Designing a minibinder against an Anaerolineae thioredoxin domain

The target is a thioredoxin domain-containing protein from unclassified Anaerolineae, and the sequence used may be one domain of it.

Target sequence: MEAEEETQFIEQEPEAISLPFRGYLAPDFELTDLNGDINRLSDFRGNVVLINFWATWCGPCRREMSTFQAQFDDSGAEGFLVLAVNDDEPEDLIRFFINGLDLTFPILLDPGAKVQELYRVQRYPTSFFVDPDGVIRYIHLGLLTDKQLDDYLMKIKTEQ

Starting 70-residue binder: QNIEFDSDEDFREARRLLRRVLRRLRRERSELGSEAAAEAEAAVEAYVERMARELVNPEQARSLRELLTQ

Predicted starting complex, target first:
Amino acid sequence: MEAEEETQFIEQEPEAISLPFRGYLAPDFELTDLNGDINRLSDFRGNVVLINFWATWCGPCRREMSTFQAQFDDSGAEGFLVLAVNDDEPEDLIRFFINGLDLTFPILLDPGAKVQELYRVQRYPTSFFVDPDGVIRYIHLGLLTDKQLDDYLMKIKTEQ
Amino acid sequence: QNIEFDSDEDFREARRLLRRVLRRLRRERSELGSEAAAEAEAAVEAYVERMARELVNPEQARSLRELLTQ
């Protein structure tokens, strides 16, 4: 007499829908930073990730970099990361721009502006707040103030 | 994509940055014979020309192109 084993329930995971809009999985990408290190967005699950799109000619972009650095210094150990995606500018121009800013978060090179196109960015600065599950929670157009940054991060931290 | 600065101050800051970068690279090329500096200078000059073509303001575009004649 053979006992029939019950078939294990195999739950197919639904295909994730990636779109550059609030409530969707942030489109994945892989970019090289100024140190030559490779950064893939999906490797940062478990963290809140600020994806910032910027250019050296963007005055507000420069002004908010210190805000991002201060928050990264305060909260990096608690799972807050910044990925600063440049508008396919010459590397020496980028290096000259950031010289003296003491930035320690990744500055990402975007050849052909392909990640910018993937995220449908039309103006600078534009910031995407990605939660620990990789979902876009907020999109901010324009300068981020200290208060706005704090408010976004608090909302993500208190919401599950 | 068309580039439009929010203010004249933002344009002047961007122009100043480009001028300083080009000046540094030209000095390194001239004084040190650096081929890397020459390649970087060419890349930044090509970028200046691209920006000038994309600028909405023609006076700003003309002003930016002046960096290429130095």

The site on the target includes Gly59, Pro60, Arg63, Asp92, Leu93, Phe96, Phe97 and Gln116 in helices, and Thr56, Trp57, Asp87, Glu89, Pro90, Gln122 and Tyr124 in loops. All structures and changes in binding described here come from computation, not experiment. Each mutant is made from and compared with the reference, the best design so far. Mutations are always in the binder, and the reference is kept unless a mutant replaces it.

1. What do V21I in helix 1 and M51G in helix 2 do together? They are expected to reduce affinity greatly. In the reference, Val21 rests against the target's Leu93 and Phe96, and Met51 against its Trp57. The mutant cannot be placed reliably on the target. Glycine removes a hydrophobic side chain and tends to loosen helices, but either mutation could be responsible.

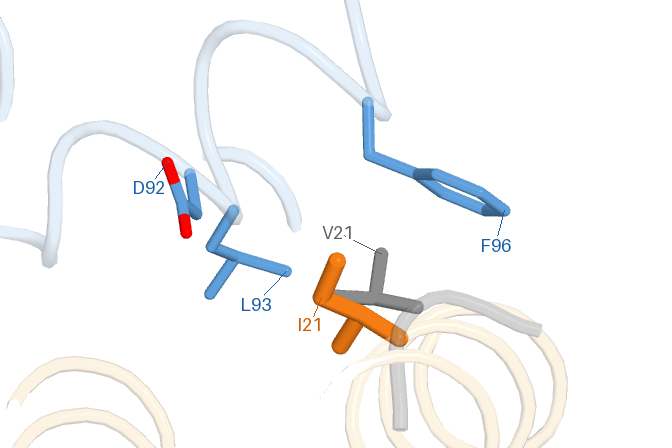
V21I near the target's Asp92, Leu93 and Phe96, with the old side chain gray, the new one orange and target residues blue. Each close-up shows one of several predicted models, with close polar atoms joined by dashes; only those that persist from model to model count as bonds in the text.

2. How does N2Q, in the N-terminal loop, fare with R24E in helix 1? The pair is expected to enhance affinity, and this mutant becomes the reference. Neither residue at position 2 keeps contact with the target. Arg24 lies against the target's Phe96, whereas Glu24 has no lasting contact in this model, so the contacts do not explain the gain.

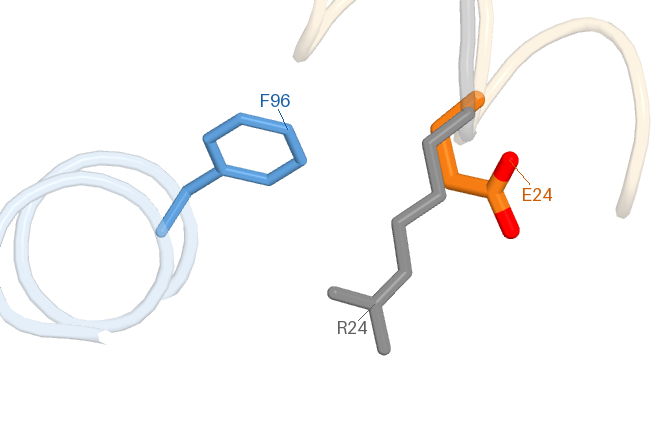
R24E and the target's Phe96.

3. What follows from Q1R at the N-terminus and A40V in helix 2? A large drop in affinity is expected. Gln1 only grazes the target, while Arg1 forms a salt bridge with its Asp87, and Val40 presses more closely on its Asp92 than alanine does. However, the binder shifts, and its Leu17 leaves the target's Leu93, Phe96 and Phe97. The new contacts, including a salt bridge from binder Asp6 to target Arg123, seem a poor exchange for that hydrophobic packing.

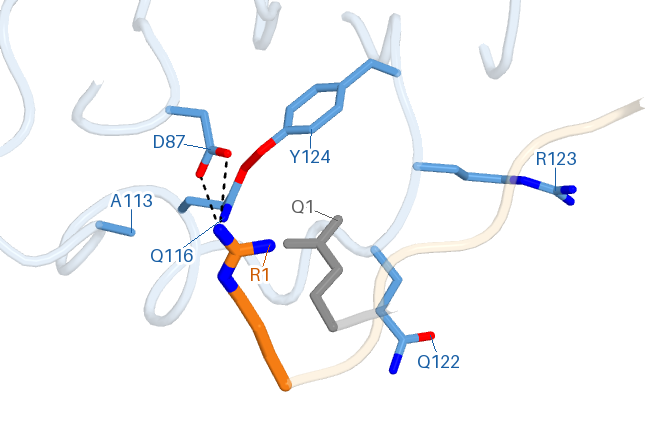
Q1R among target residues including Asp87, Gln116 and Tyr124.

4. What is the effect of L17H in helix 1? It is expected to reduce affinity sharply. Leu17 sits against the target's Leu93, Phe96 and Phe97, and histidine keeps the phenylalanines but loses Leu93. A flat, polar ring probably suits this nonpolar patch less well than leucine.

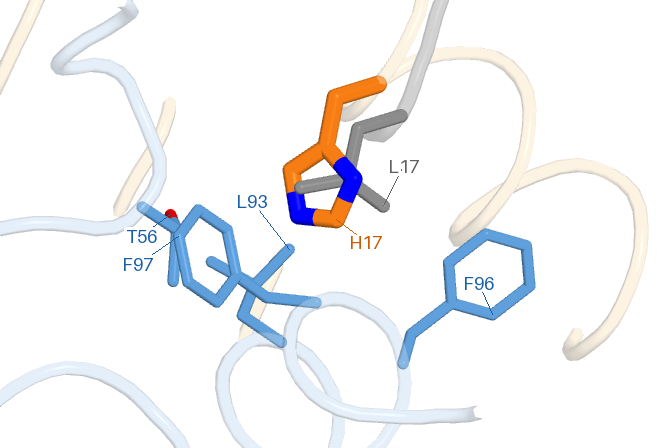
L17H with the target's Thr56, Leu93, Phe96 and Phe97.

5. Does R50K in helix 2 make a difference? Affinity is expected to rise, and the mutation joins the reference. Arg50 forms a salt bridge with the target's Asp87, while Lys50 makes no persistent contact. That bridge appears dispensable, though its loss does not explain the improvement.

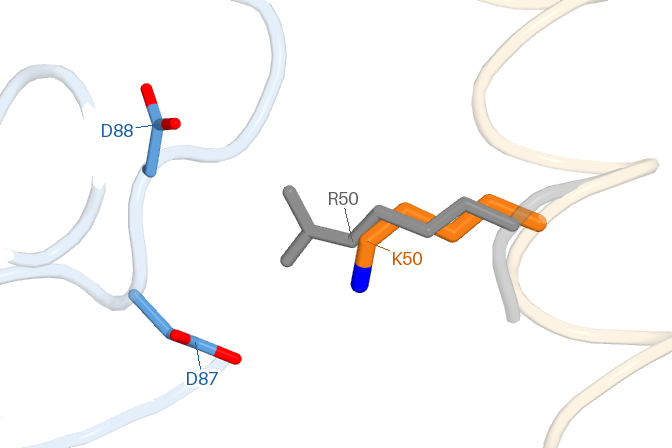
R50K near the target's Asp87 and Asp88.

6. What happens with I3F in the N-terminal loop and Y47L in helix 2? Much lower affinity is expected. Phe3 still meets the target's Trp57, as Ile3 does. Tyr47 hydrogen-bonds to the target's Trp57 and Glu89 and lies along Glu89, Pro90 and Leu93, but Leu47 reaches only Glu89. Losing the ring and hydroxyl is the likelier cause, although Y47L is not tested alone.

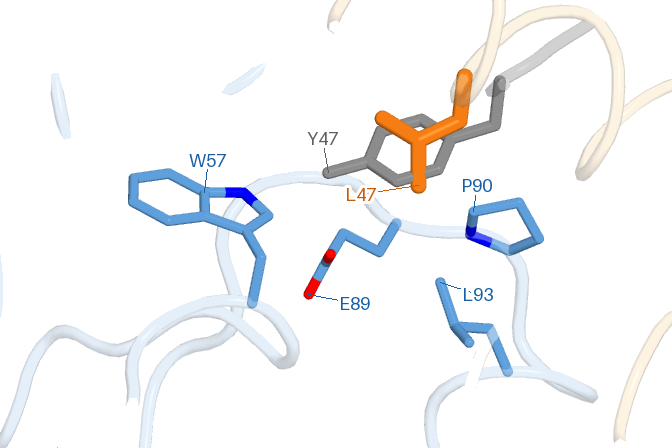
Y47L with the target's Trp57, Glu89, Pro90 and Leu93.

7. How do Q1M and I3T, both in the N-terminal loop, affect the design? They are expected to reduce affinity. Met1, like Gln1, only brushes the target. The smaller, more polar Thr3 gives up isoleucine's contact with the target's Trp57, and a salt bridge between binder Asp10 and target Arg63 also disappears. Either loss may contribute.

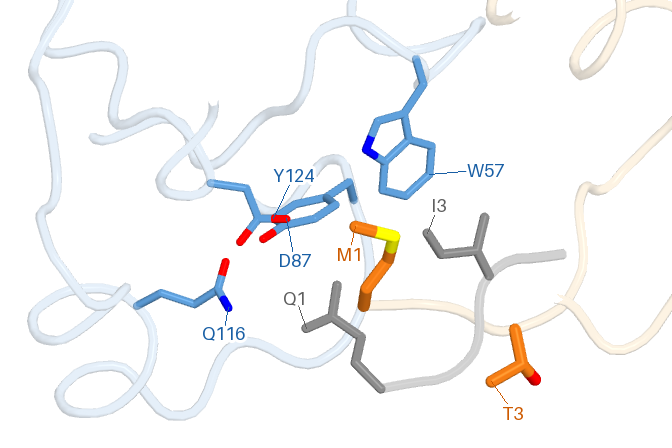
Q1M and I3T near the target's Trp57, Asp87, Gln116 and Tyr124.

8. What comes of V21D and E24S in helix 1? Affinity is expected to fall steeply. Val21's contact with the target's Leu93 and Phe96 gives way to an aspartate beside the like-charged Asp92. Ser24 lacks the contact with Phe96 that Glu24 makes in the current reference. The binder shifts, forming new salt bridges but pulling its Ala14 off the target's Trp57 and its Leu17 off Phe97. Charge repulsion and lost hydrophobic contact are plausible causes.

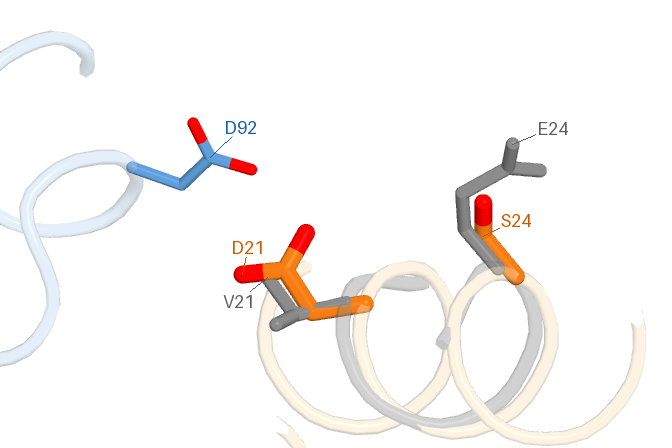
V21D and E24S near the target's Asp92, with the old binder laid onto the new pose.

9. What about D10Y in helix 1 with A43K in helix 2? This mutant is expected to have lower affinity. Tyr10 lies against the target's Gly59 and Pro60, but cannot replace aspartate's salt bridge with Arg63. Lys43, like alanine, only skims the target's Pro90. The lost charge pairing may matter, though the mutations are not separated.

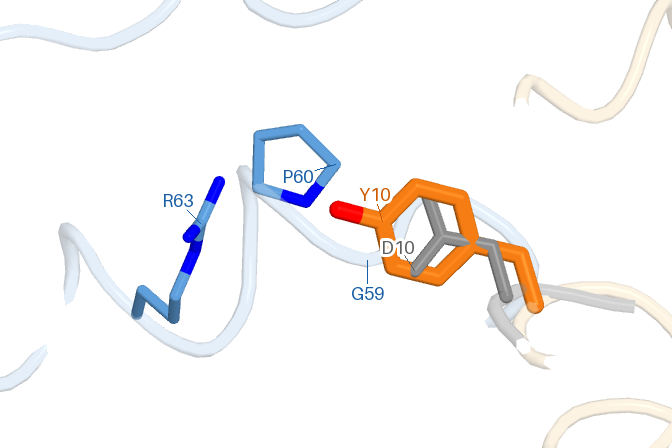
D10Y with the target's Gly59, Pro60 and Arg63.

10. Where do F5L in the N-terminal loop and L25Y in helix 1 leave the design? They are expected to reduce affinity substantially. Leu5 keeps phenylalanine's contact with the target's Trp57. Tyr25 keeps leucine's contact with the target's Asp92, adds a hydrogen bond to it and reaches Phe96, but binder Val21 loses target Leu93. The bulky tyrosine may displace its neighbour, or leucine may cover Trp57 less well.

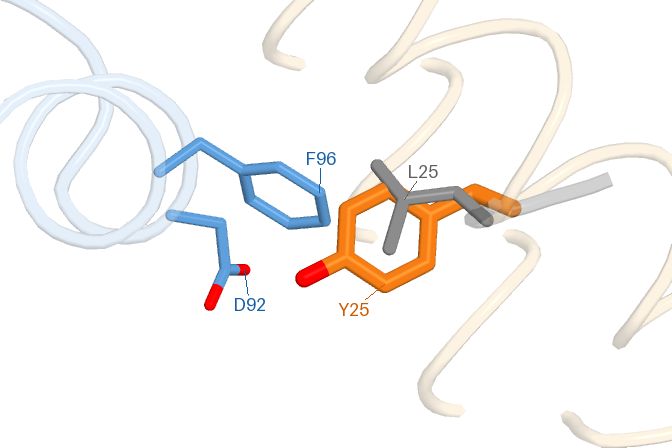
L25Y with the target's Asp92 and Phe96.

11. What does A43P do in helix 2? A reduction in affinity is expected. Both residues make only glancing contact with the target's Pro90, so the contacts offer no explanation. Proline lacks a backbone amide hydrogen and may distort the helix that carries the binder's Val44 and Tyr47.

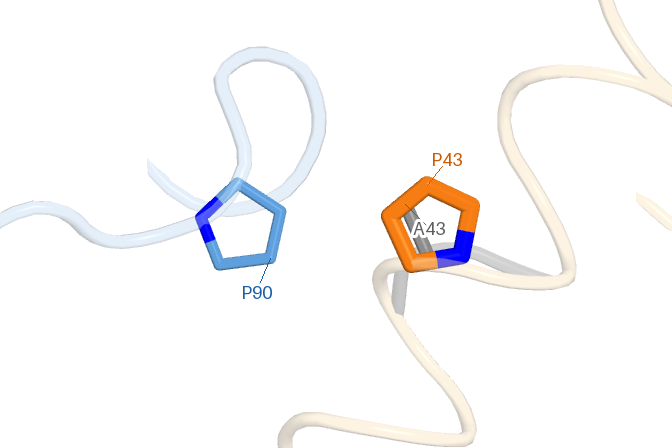
A43P beside the target's Pro90.

12. How does F5W in the N-terminal loop combine with R20K in helix 1? The pair is expected to reduce affinity markedly. Trp5 stays against the target's Trp57 and adds a hydrogen bond to its backbone, while Lys20, like arginine, just brushes the target's Phe96. These contacts do not account for the decline, but they show that an added hydrogen bond is no guarantee of improvement.

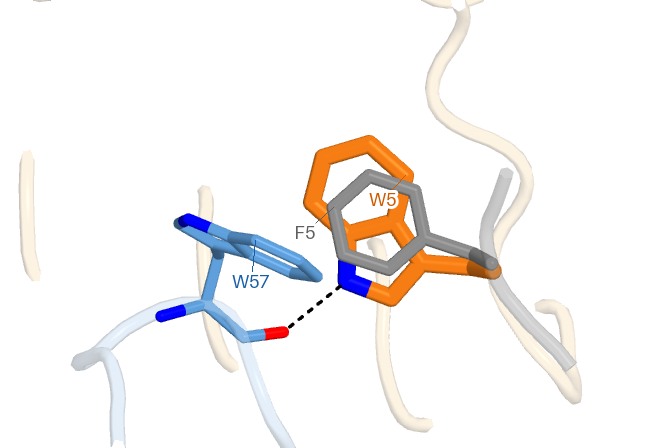
F5W with the target's Trp57.

13. What results from L17E in helix 1 and V44A in helix 2? Expected affinity drops heavily. In the reference, Leu17 covers the target's Leu93, Phe96 and Phe97, and Val44 meets its Pro90. No dependable bound arrangement emerges for the mutant. A charge on the nonpolar patch is probably costly, in line with L17H, though the smaller Ala44 may contribute.

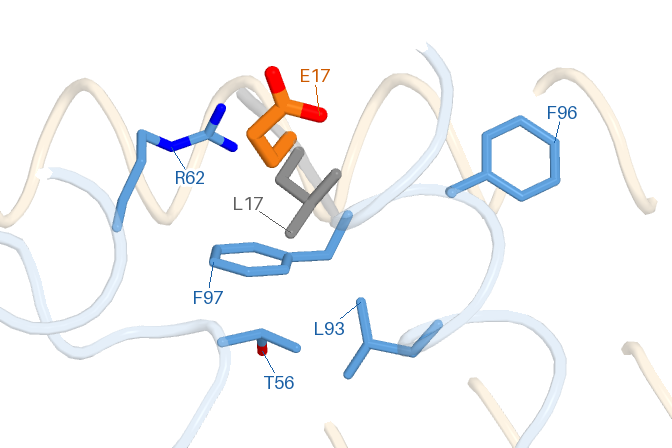
L17E near the target's Leu93, Phe96 and Phe97, with the mutant laid onto the earlier design's pose.

14. How does the design respond to L18A in helix 1? Affinity is expected to decrease. Leu18 sits against the target's Leu93, which alanine scarcely reaches. Binder Leu17 picks up target Thr56 and binder Val21 picks up target Asp92, but these apparently do not make up for the lost hydrophobic bulk.

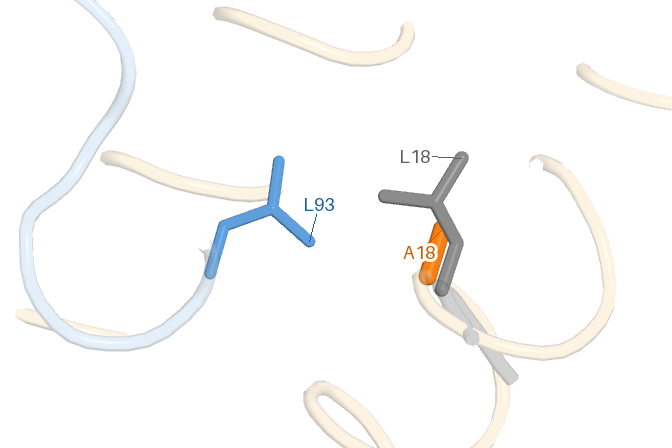
L18A and the target's Leu93.

15. What does L55A, in the loop after helix 2, bring? It is expected to enhance affinity and is carried into the reference. Neither leucine nor alanine holds any contact with the target here. Elsewhere, binder Asp6 comes to rest against target Pro60, so the benefit may be indirect, through a small adjustment of the binder.

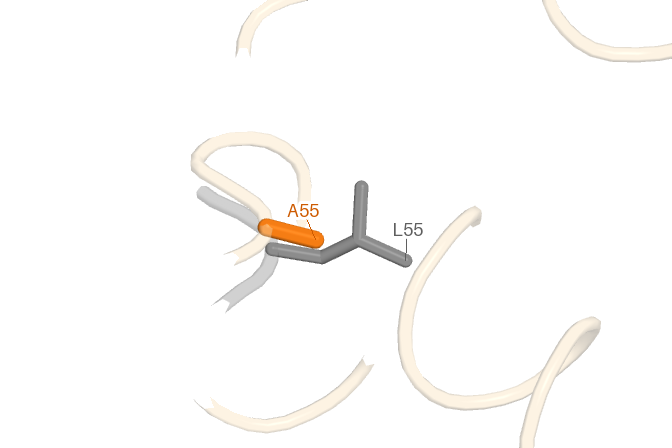
L55A, with no target residue close enough to be drawn.

16. What is the outcome of E24Y in helix 1 with Y47G in helix 2? A severe loss of affinity is expected. In the reference, Glu24 touches the target's Phe96, and Tyr47 bridges its Trp57, Glu89, Pro90 and Leu93. The mutant's position on the target is too uncertain to assign contacts. Removing Tyr47 is the likelier cause, consistent with mutant 6, but Tyr24 cannot be ruled out.

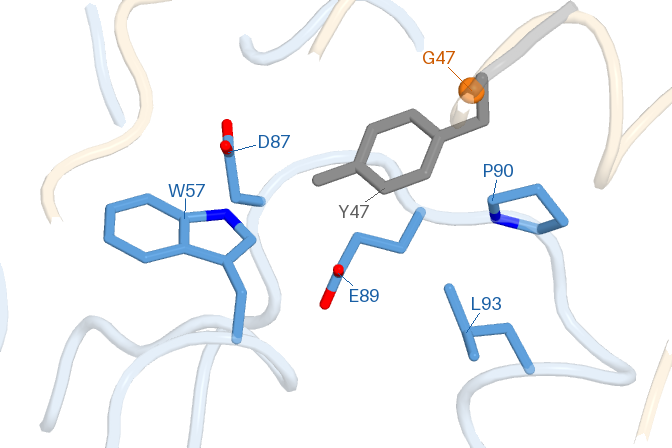
Y47G near the target's Trp57, Glu89, Pro90 and Leu93, with the mutant laid onto the earlier design's pose.

17. What does R16N in helix 1 change? Affinity is expected to stay about the same, and the mutation is not kept. Neither side chain stays in contact with the target, which probably explains the tolerance.

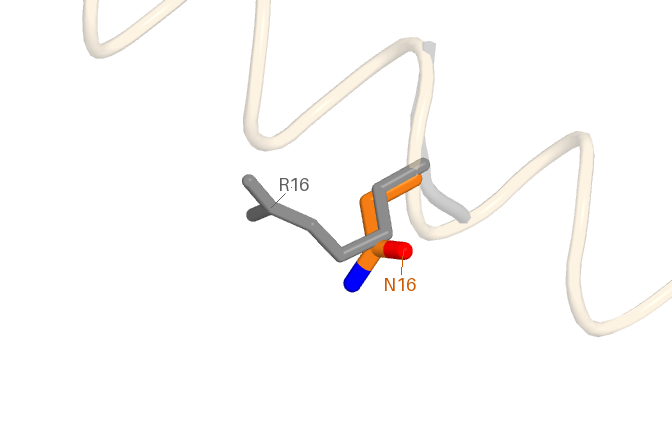
R16N, with no target residue near enough to be shown.

18. How does V21M in helix 1 fare? It is expected to reduce affinity. Methionine keeps valine's contacts with the target's Leu93 and Phe96 and extends to Asp92. Binder Arg20 and Ala40 also gain contact, but binder Leu17 loses target Leu93 and binder Val44 loses target Pro90. The longer side chain seems to unsettle the surrounding fit.

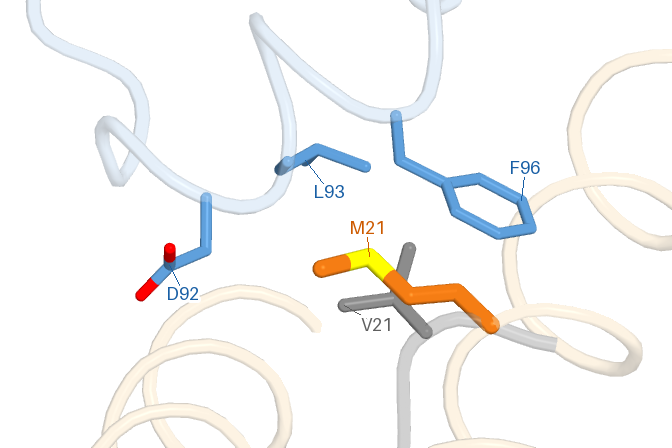
V21M with the target's Asp92, Leu93 and Phe96.

19. What do I3V in the N-terminal loop and A40V in helix 2 produce? Affinity is expected to be far lower. Val3 retains isoleucine's contact with the target's Trp57, and Val40 sits closer against its Asp92 than alanine does. Binder Tyr47 gains packing with target Trp57 and a hydrogen bond to Asp87. The contacts leave the decline unexplained. A40V also appears in mutant 3, which makes it a suspect, but it is never tested alone.

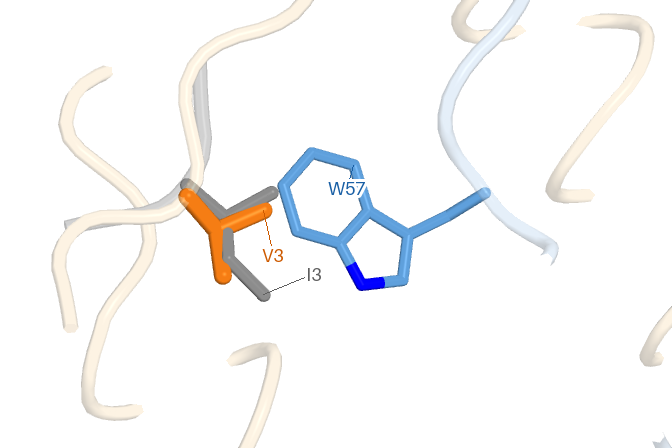
I3V with the target's Trp57.

The best design overall is mutant 15, which carries N2Q, R24E, R50K and L55A. Its complex is modelled with confidence, and its expected affinity is far higher than that of the starting design.

Final sequence: QQIEFDSDEDFREARRLLRRVLRELRRERSELGSEAAAEAEAAVEAYVEKMAREAVNPEQARSLRELLTQ

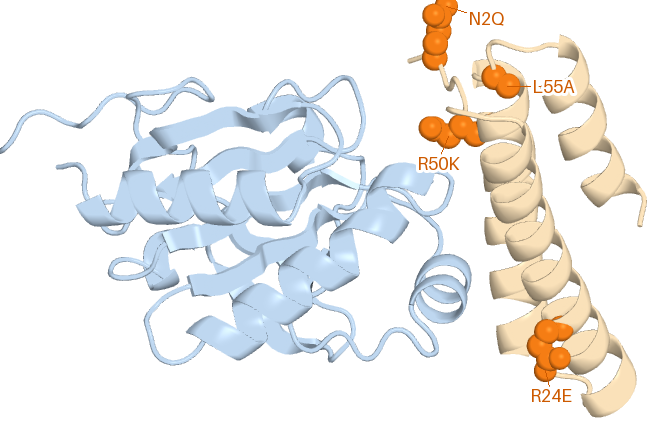
The whole final complex, with the target pale blue, the binder pale orange and the side chains that differ from the start shown as orange spheres.

The predictions favor a binder that covers the target's Leu93, Phe96 and Phe97 with well-fitted aliphatic side chains: leucine at binder positions 17 and 18 and valine at 21, flanked by Glu24 and Leu25. The target's Trp57 is best surrounded by the binder's nonpolar Ile3, Phe5, Ala14 and Met51. Binder Tyr47 links these regions, offering a ring to the target's Pro90 and Leu93 and hydrogen bonds to its Trp57 and Glu89, while binder Ala43 and Val44 meet Pro90. An acidic residue at binder position 10 suits the target's Arg63. Support is firmest for positions 17, 18, 21 and 43, which are mutated singly.

The predictions disfavor polar or charged residues at binder position 17, a shorter side chain at 18, a longer or acidic one at 21, and proline at 43. Less certainly, they argue against replacing Phe5 or Tyr47, or enlarging Ala40. Extra salt bridges and hydrogen bonds do not appear to repay disturbed hydrophobic packing. The predicted gains come from leaving that packing intact and changing positions at the edge of the interface or outside it.